# Mutations at the interface between a nanobody and a pentapeptide repeat protein

The target is a pentapeptide repeat-containing protein from Actinomadura, or possibly one domain of it. The site spans several strands and their adjoining loops.

Target sequence: MPARTRGARRVQRVSPLRDPKPPRLPESLSPASPADLELTHDGKYLSLAYGPGRVTGADTENVEVERCCFAGGTLAGSLVRAEITDAELTGCDLANLKLRDSHVSTTAVLDCRMTGMRLDDGALREVLFTGCRADLTSFRFAQLREVVFRDCNLSEANFQNAELTRVQFERCTLTAAQFSGARLTQVRFSGCDLSGIGGIGSLKGAIMSRADAAAALDQFAAALGITID

Starting nanobody sequence: QVQLVESGGALVQPGGSLRLSCAASGFSLSIFNLRWYRQAPGKEREWVATIDWFDGTTAYEDSVKGRFTISRDDARNTVYLQMNSLKPEDTAVYYCAKTQRYAGLGGGGFSWGQGTQVTVSS

A model of the two together, with the target as the first chain:
């Protein structure tokens, strides 16, 4: 219980939605070496600056990436149980990268191509996606907390059975995105295209302005079998 | 230093055309999505167009579709906005923008130029 004031009981505080915490990058980073491009099991990649080039994993387990930046280049292949913390990715090609059962924290993903990327069974906390092409991305069974998708293409993105807590979709295309079985707590949709989304019944917990809800009226009606003339 | 400098704004008649340029310095355009925004008097800054770095896919706000074309010239490190069939409601200060490092600044995480004034009137 918070401290009392003049005998009144405090209503439980509900924190307003906010932007994710930024990555904590050091003032200087060491350039990644050629040996840092092929990720190895249990590898630790700390305080590195990755430029253009191809970073790969081959079902690589337990990789740790901390306080790294990626400016351009490609991340490809598959990682399992990776931990990515305090990272910044800008203009990277992440298409079809698989991050199964992986954790991403305090990370910014800016102007990246994420087409077909998989984050299944993972956990994202304090993550910002801005300007990303994230069509066909999978978040199946993932836990997202304090995540913002801003100006992203999430067409056909898969949120089946995901748990979303304090997540914001701002000016995103969510055409045909799938939410079946998802659980939403304090999830806001602002300025989004929700055409053809699946699993509307799972949007319990969503927050929309009146204008945003009106723009999605046909989708809500169709899901209920209501004809609007 | 990272810098965006817009130019090409002018007074034009309705139905006229104008080409805006945004010269980038201190960074290469090749890994950033580039954007044009505009701000009319008394209104919020609003998105106009975007060009994707990967394959050059473009997107436009509905009121400018078919009239405006965003393009990029990586050799000149410059982004363009070709504006045709201009209307009085296109009058605004036009800004180009790129994604800025996440930490700390407002403006939705963008770096902005100083803007260039476009005025459409007879």
């Amino acid at each position: 219980m918070p401290a009392r004031t003049r005998g009144a009981r405090r209503v439980q505080r509900v924190s307003p939605l906010r932007d994710p915490k930024p990555p904590r990058l050091p003032e200087s980073l060491s350039p990644a070496s050629p040996a840092d491009l092929e990720l190895t099991h249990d590898g630790k990649y700390l305080s590195l600056a990755y430029g253009p080039g191809r970073v790969t994993g081959a079902d690589t387990e337990n990789v740790e990436v901390e306080r790294c930046c990626f400016a351009g280049g490609t991340l490809a292949g598959s990682l399992v149980r990776a931990e990515i913390t305090d990272a910044e990715l800008t203009g990277c090609d992440l298409a079809n990268l698989k991050l199964r059962d992986s954790h991403v924290s305090t990370t910014a993903v800016l102007d990246c191509r994420m087409t077909g990327m998989r984050l299944d069974d993972g956990a994202l906390r304090e993550v910002l996606f801005t300007g990303c092409r994230a069509d066909l991305t999978s978040f199946r069974f993932a836990q997202l907390r304090e995540v913002v998708f801003r100006d992203c293409n999430l067409s056909e993105a898969n949120f089946q059975n995901a748990e979303l807590t304090r997540v914001q979709f701002e000016r995103c295309t969510l055409t045909a995105a799938q939410f079946s079985g998802a659980r939403l707590t304090q999830v806001r949709f602002s300025g989004c295209d929700l055409s053809g989304i699946g699993g509307i019944g799972s949007l319990k917990g969503a927050i929309m302005s009146r204008a945003d809800a009106a723009a999605a009226l046909d989708q809500f009606a169709a899901a209920l079998g209501i004809t609007i003339d | 230093q990272v810098q965006l400098v817009e130019s090409g704004g002018a007074l034009v008649q309705p139905g006229g055309s104008l080409r805006l340029s945004c010269a980038a310095s201190g960074f290469s355009l090749s890994i950033f999505n580039l954007r044009w925004y505009r701000q009319a008097p008394g209104k919020e800054r609003e998105w106009v167009a975007t060009i994707d770095w990967f394959d050059g896919t473009t997107a436009y706000e509905d009121s400018v579709k078919g009239r405006f074309t965003i393009s990029r010239d990586d050799a000149r490190n410059t982004v363009y906005l070709q504006m045709n069939s201009l209307k009085p409601e296109d009058t605004a200060v036009y800004y180009c923008a790129k994604t800025q490092r996440y930490a700390g600044l407002g403006g939705g995480g963008f770096s902005w130029g100083q803007g260039t004034q476009v005025t459409v009137s007879s």

Numbering is sequential along each chain and follows no antibody scheme. All structures and binding effects are computed estimates that await experimental confirmation.

Target Asp111 meets all three of the nanobody's binding loops, CDR1 to CDR3. The target also offers charged partners in Glu88 and Arg133, and nonpolar surface at Pro22, Pro23, Ala108, Leu110 and Leu128. Each round mutates the best design so far, and mutations carry forward only where stated.

## Round 1

Binder tryptophan 53 to tyrosine in CDR2 accompanies arginine 101 to lysine and tyrosine 102 to valine in CDR3. Trp53 rests on target Gly91, Cys92 and Asp111, Arg101 forms a salt bridge with target Glu88, and Tyr102 covers much of the nonpolar surface.

Relative to the starting design, these mutations make the nanobody a much poorer predicted binder. No reliable pose emerges, so contacts cannot explain the loss.

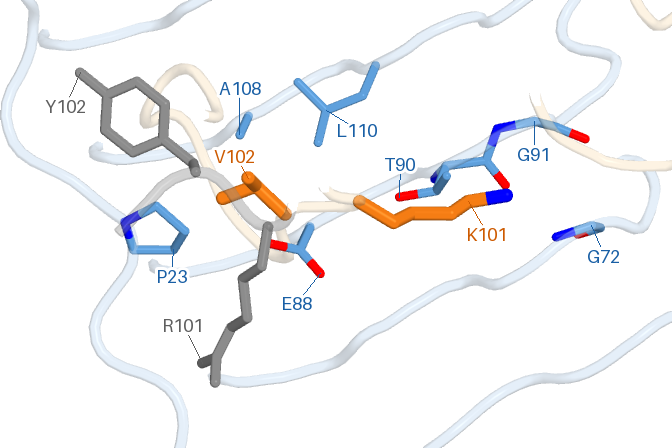
Tyrosine 102 to valine and arginine 101 to lysine are overlaid on the earlier pose, with old side chains gray, new ones orange and target residues, including Pro23 and Glu88, blue. These views use one predicted model apiece and draw its polar contacts as dashes; the text follows the consensus of the predictions, so the two can differ.

## Round 2

The binder mutations are asparagine 33 to arginine in CDR1 and alanine 103 to tyrosine in CDR3. Asn33 hydrogen-bonds with target Asp111 and Gly131, while Ala103 grazes target Pro22.

The variant is predicted to bind far worse than the starting design. Its placement is uncertain, although both larger side chains could be hard to accommodate.

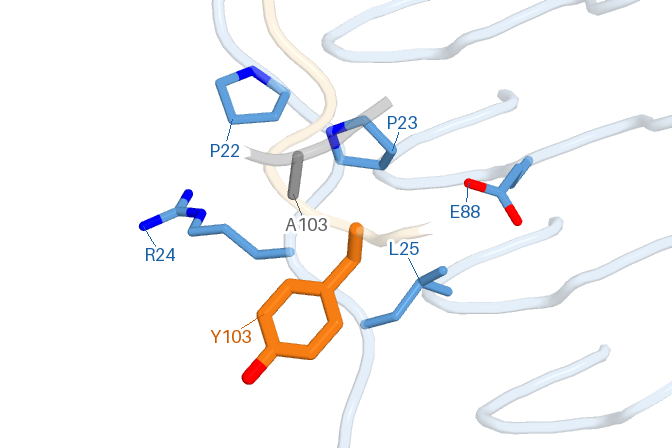
Alanine 103 to tyrosine is overlaid on the earlier pose near target Pro22, Pro23 and Glu88.

## Round 3

CDR1 receives isoleucine 31 to leucine and arginine 35 to glycine. Ile31 lies against target Ala71, and Arg35 forms a salt bridge with target Asp111.

If we introduce both, we expect much looser binding. The model finds no dependable pose. Glycine cannot supply the salt bridge, a plausible cause that this pair does not isolate.

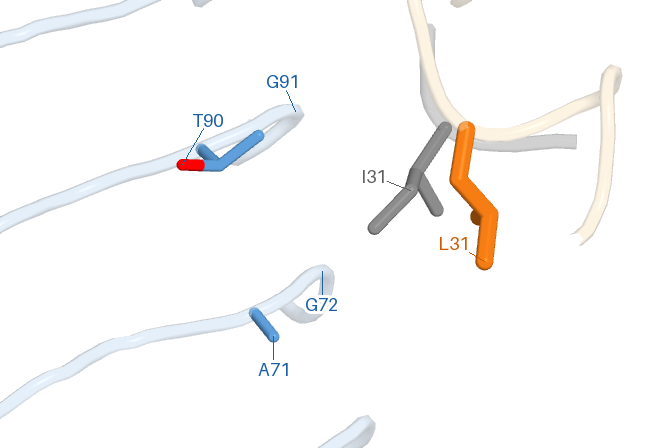
Isoleucine 31 to leucine is overlaid on the earlier pose near target Ala71 and Gly72.

## Round 4

Threonine 57 to serine in CDR2 joins arginine 101 to proline in CDR3. Thr57 brushes target Arg133, and Arg101 pairs with target Glu88.

Applied together, these mutations yield a far tighter predicted binder, which becomes the best design so far. Ser57 remains peripheral, Pro101 only skims target Glu88, Thr90 and Leu110, and binder Tyr102 leaves target Leu128. These contacts do not explain the gain. Proline may stiffen CDR3 in a suitable shape, but its effect is not separated from the serine's.

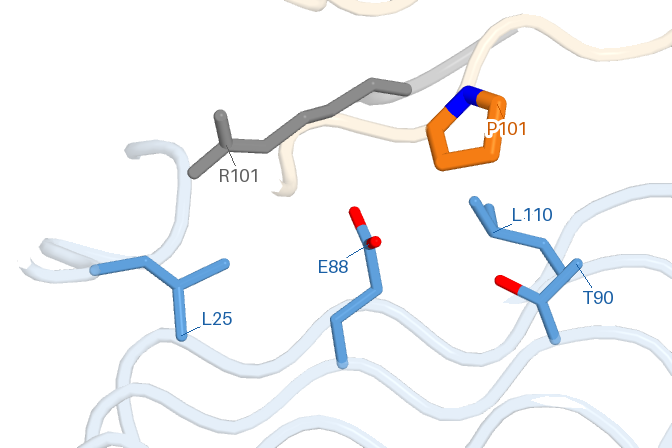
Arginine 101 to proline is shown beside target Glu88, Thr90 and Leu110.

## Round 5

This round combines tryptophan 53 to lysine in CDR2 with glycine 108 to tyrosine in CDR3. Trp53 covers target Gly91 and Cys92 and hydrogen-bonds to the target Asp111 backbone. Binder Gly108 has no stable contact.

Should both be made, predicted recognition deteriorates sharply. Lys53 hydrogen-bonds to the target Gly91 backbone, and Tyr108 reaches target Leu110 and Leu128. Although binder Asp52 and Phe54 gain contacts, binder Asn33, Tyr102 and Ala103 lose theirs with target Gly131, Ala108 and Glu88, respectively. These losses may outweigh the additions.

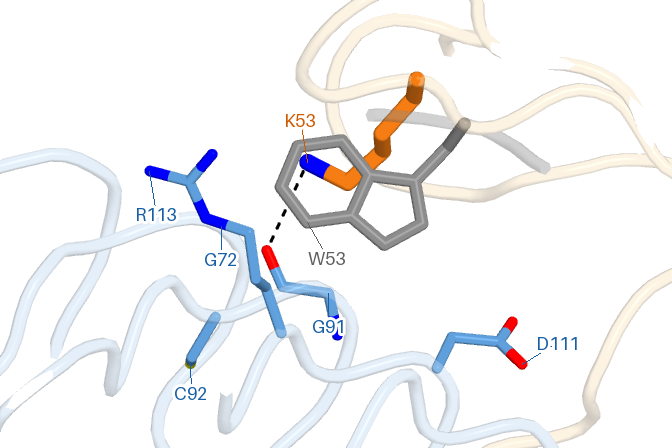
Tryptophan 53 to lysine is shown beside target Gly91, Cys92 and Asp111.

## Round 6

Serine 28 to threonine in CDR1 accompanies leucine 105 to valine and glycine 108 to tyrosine in CDR3. None of the original residues consistently touches the target.

Carrying these mutations, the nanobody is predicted to be much weaker than the best design so far. Thr28 and Val105 stay uninvolved, while Tyr108 spreads across the nonpolar surface and hydrogen-bonds to target Glu88. Binder Tyr102 again loses target Ala108, and binder Ala103 its backbone bond to Glu88, suggesting that the new ring competes for occupied surface.

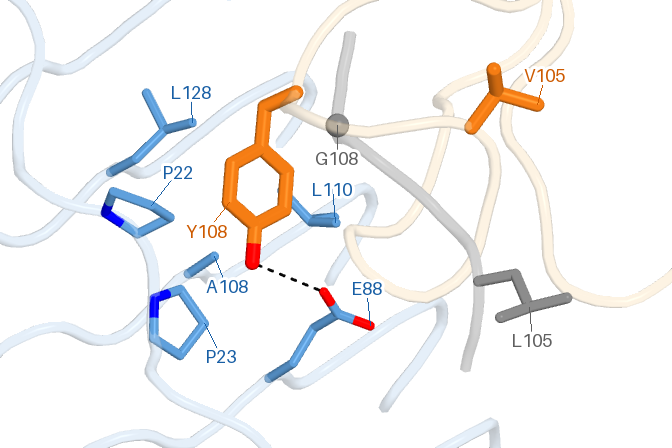
Glycine 108 to tyrosine and leucine 105 to valine are shown with target Pro22, Glu88 and Leu128.

## Round 7

The binder receives serine 28 to proline and tryptophan 53 to asparagine. Ser28 lies outside the interface, whereas Trp53 contacts target Gly91, Cys92 and Asp111.

Relative to the best design so far, the pair makes a poorer predicted binder. Asn53 keeps the hydrogen bond to the target Asp111 backbone but lacks the ring's packing. The pose shifts, and binder Arg35 loses its salt bridge, which added packing by binder Ile31 and Phe54 apparently cannot offset.

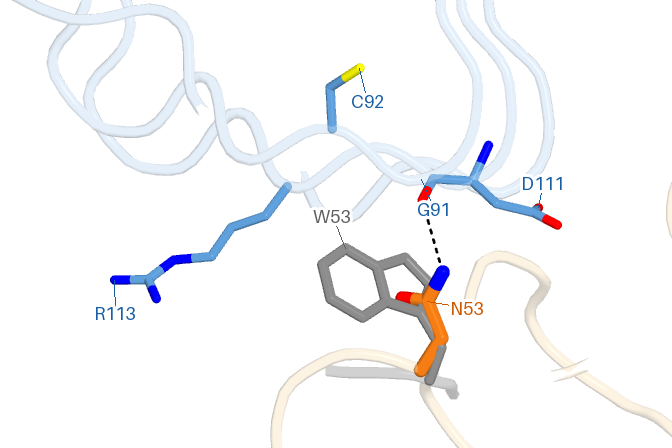
Tryptophan 53 to asparagine is shown beside target Gly91, Cys92 and Asp111.

## Round 8

Glycine 108 to tyrosine and phenylalanine 110 to tyrosine alter two CDR3 residues that lack persistent target contacts.

The variant is predicted to bind about as well as the best design so far and is not retained. Tyr108 gains and displaces the same contacts as in round 6. Binder Tyr110 lies against target Thr130 and hydrogen-bonds to target Asp151, presumably through its added hydroxyl. This may compensate for a cost of Tyr108.

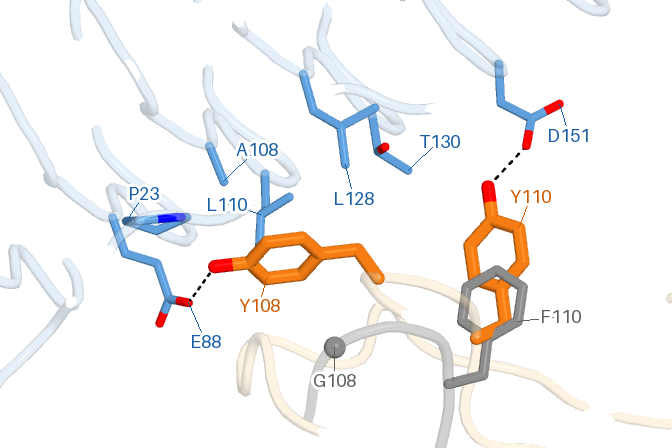
Glycine 108 to tyrosine and phenylalanine 110 to tyrosine are shown with target Glu88, Thr130 and Asp151.

## Round 9

The binder mutations are asparagine 33 to histidine, serine 57 to phenylalanine and tyrosine 102 to leucine. Asn33 links target Asp111 and Gly131, Ser57 grazes target Arg133, and Tyr102 covers target Pro22, Pro23 and Ala108.

If we introduce all three, we expect far looser binding. Without a trustworthy pose, the cause is unresolved. Crowding at position 33 and loss of aromatic packing against the prolines are both possible.

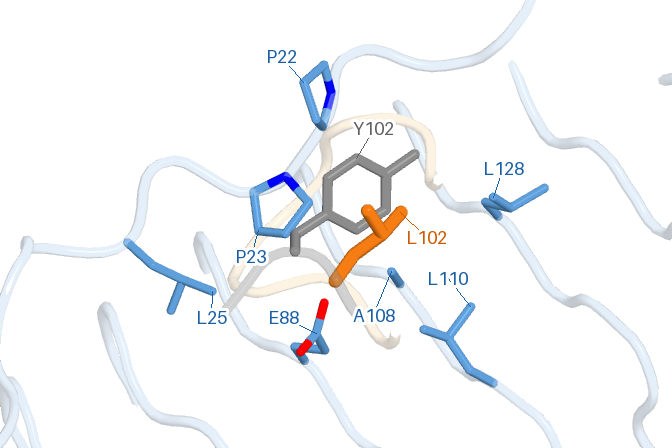
Tyrosine 102 to leucine is overlaid on the earlier pose near target Pro22, Pro23 and Ala108.

## Round 10

Tryptophan 53 to arginine in CDR2 joins threonine 99 to arginine and glutamine 100 to valine in CDR3. Trp53 and Thr99 both hydrogen-bond to target Asp111, and Thr99 also touches target Leu110. Gln100 has no regular partner.

Together, the mutations yield a much looser binder in the model. Arg53 bonds to the target Gly91 backbone, and Arg99 forms a salt bridge with Asp111. However, the pose shifts and binder Ile31, Phe32 and Asn33 all lose contacts, suggesting that the new arrangement unseats CDR1.

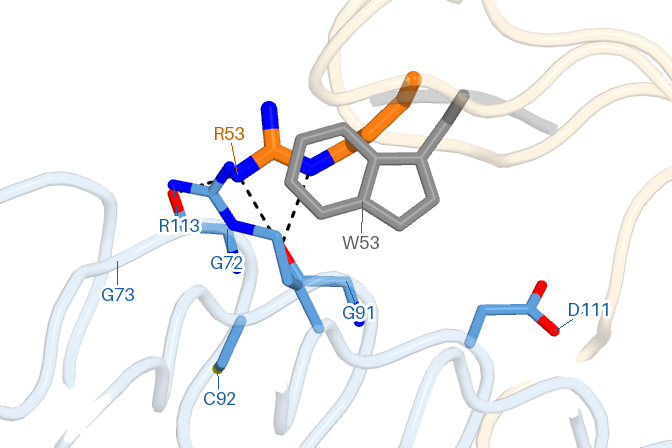
Tryptophan 53 to arginine is shown beside target Gly91, Cys92 and Asp111.

## Round 11

CDR1 receives isoleucine 31 to glutamine and arginine 35 to glycine. Ile31 at this stage touches target Ala71, Gly72 and Gly91, and Arg35 pairs with target Asp111.

Should these mutations be made, recognition is expected to deteriorate greatly. No convincing pose is found. Removal of Arg35 is shared with round 3, which points toward its salt bridge, although Ile31 changes both times.

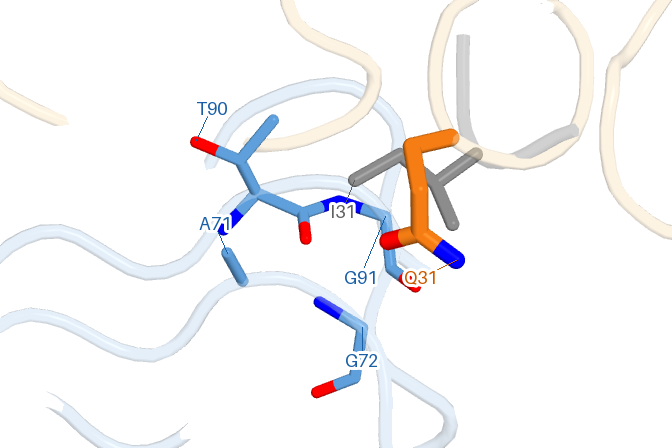
Isoleucine 31 to glutamine is overlaid on the earlier pose near target Ala71, Gly72 and Gly91.

## Round 12

Binder isoleucine 31 to glutamate accompanies threonine 99 to histidine. Ile31 rests on target Ala71, Gly72 and Gly91, while Thr99 contacts target Leu110 and Asp111.

Carrying both, the nanobody is a far weaker predicted binder than the best design so far. His99 preserves the threonine's contacts and adds target Thr130, but Glu31 only brushes Gly91 and the pose moves. A charged group probably suits this surface poorly, and histidine's bulk may contribute.

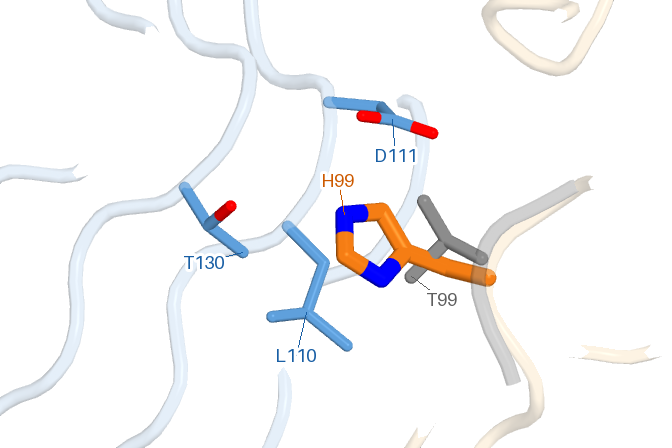
Threonine 99 to histidine is shown beside target Leu110, Asp111 and Thr130.

## Round 13

The binder receives serine 28 to threonine, tryptophan 53 to lysine and phenylalanine 110 to tyrosine. Of the original residues, only Trp53 steadily engages the target, at Gly91, Cys92 and Asp111.

Relative to the best design so far, these mutations make a better predicted binder, and all three carry forward. Thr28 stays uninvolved, Lys53 bonds to the target Gly91 backbone, and Tyr110 engages target Thr130 and Asp151. Binder Asp52 gains a salt bridge with target Arg133, and binder Phe54 settles onto target Gly91 and Cys92, while binder Ile31 and Thr99 lose target Ala71 and Leu110, respectively.

Comparison with rounds 5 and 8 suggests that Tyr110 helps by reaching unused surface, though no variant tests it alone.

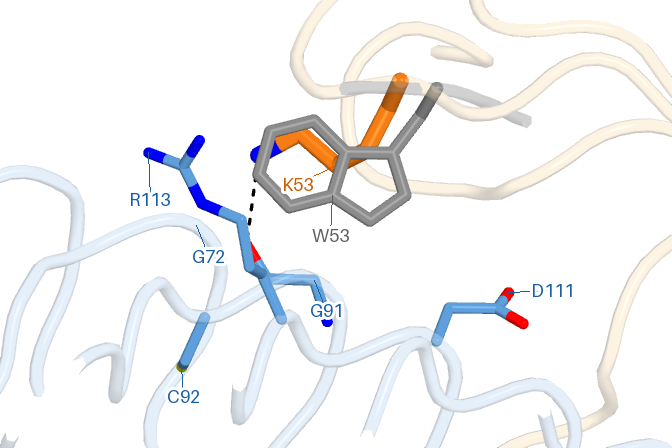
Tryptophan 53 to lysine is shown with target Gly91, Cys92 and Arg113.

## Round 14

Aspartate 52 to glutamate in CDR2 joins threonine 99 to valine in CDR3. Asp52 pairs with target Arg133, and Thr99 hydrogen-bonds to target Asp111.

The variant is predicted to bind worse than the best design so far. Glu52 keeps the salt bridge, while Val99 touches target Leu110 and Asp111 without a hydrogen bond. Valine resembles threonine in size, so the missing hydroxyl is a likely cause, though the longer glutamate could also matter.

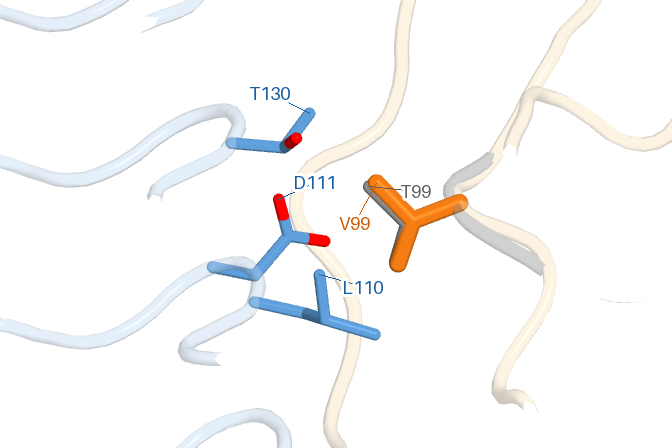
Threonine 99 to valine is shown beside target Leu110, Asp111 and Thr130.

## Round 15

The binder mutations are asparagine 33 to alanine, proline 101 to asparagine and tyrosine 110 to leucine. Asn33 bonds with target Asp111 and Gly131, Pro101 skims the surface around target Glu88, and Tyr110 meets target Thr130 and Asp151.

If we introduce these, we expect much looser binding. Ala33 retains the backbone bond to Asp111 but loses Gly131, Asn101 makes only marginal contact, and binder Leu110 disengages. Lost hydrogen bonds and a more flexible CDR3 may all contribute.

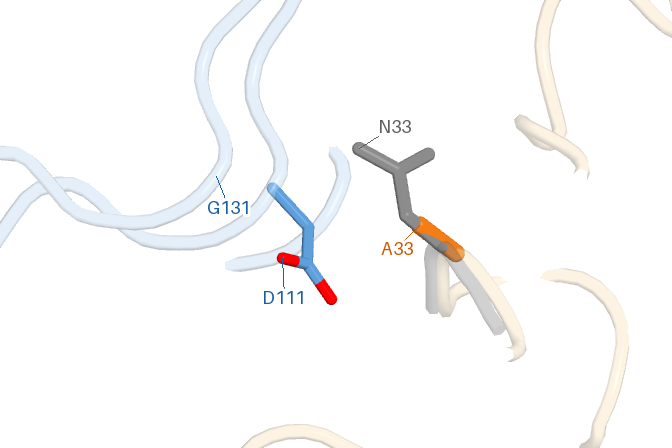
Asparagine 33 to alanine is shown beside target Asp111 and Gly131.

## Round 16

CDR3 receives tyrosine 102 to glycine and alanine 103 to glycine. Both original residues bond through their backbones to target Glu88, and Tyr102 covers target Pro22, Pro23 and Ala108.

Applied to this design, the pair yields a looser predicted binder. Gly102 merely grazes target Pro22 and Leu128, and Gly103 has no lasting contact. Extra packing by binder Thr99 and Pro101 apparently cannot replace the ring and backbone bonds.

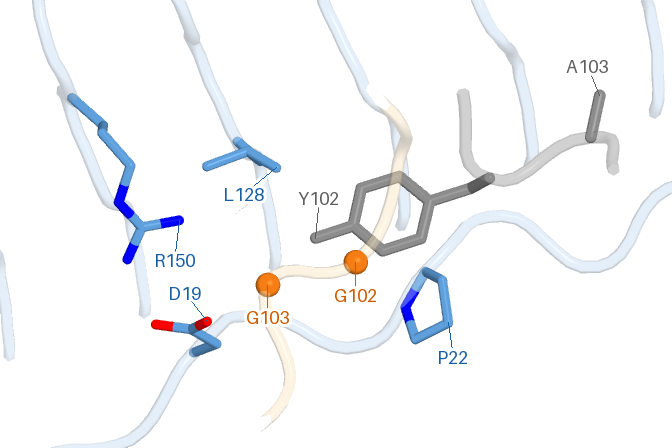
Tyrosine 102 to glycine and alanine 103 to glycine are shown near target Pro22 and Leu128, with the old binder overlaid on the new pose.

## Final design and interface preferences

The best design overall comes from round 13. It carries serine 28 to threonine, tryptophan 53 to lysine, threonine 57 to serine, arginine 101 to proline and phenylalanine 110 to tyrosine. It is predicted to bind far better than the start, with a confidently modelled interface.

Final sequence: QVQLVESGGALVQPGGSLRLSCAASGFTLSIFNLRWYRQAPGKEREWVATIDKFDGSTAYEDSVKGRFTISRDDARNTVYLQMNSLKPEDTAVYYCAKTQPYAGLGGGGYSWGQGTQVTVSS

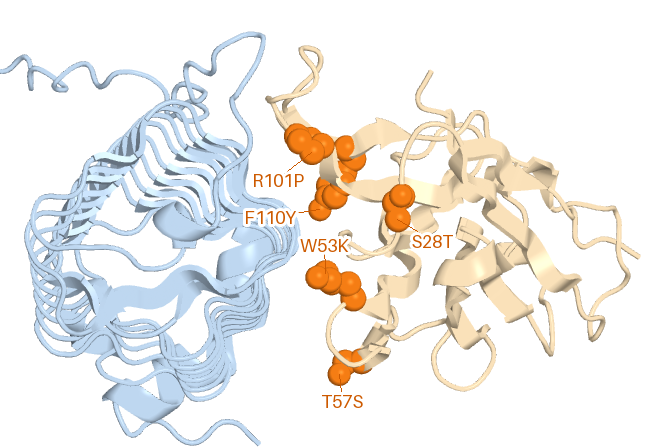
The final complex shows the target in pale blue and the binder in pale orange, with side chains that differ from the start as orange spheres.

The predictions favor a polar network around target Asp111, comprising a positive charge at binder position 35, a compact amide at 33 and a small hydroxyl side chain at 99. Acidic binder residues 52 and 55 complement target Arg133. Nonpolar binder Ile31, Phe32 and Phe54 cover the region around target Thr90 to Cys92, where position 53 can hold tryptophan or lysine, depending on the accompanying mutations.

In CDR3, the favored combination is proline at 101, an aromatic ring at 102 against the target prolines, backbone bonds from 102 and 103 to target Glu88, and tyrosine at 110 reaching target Asp151.

The predictions argue against glycine at binder positions 35 and 102, bulky residues at 33 and 99, polar residues at 31, and a competing tyrosine at 108. Because every round combines mutations, these preferences remain inferences.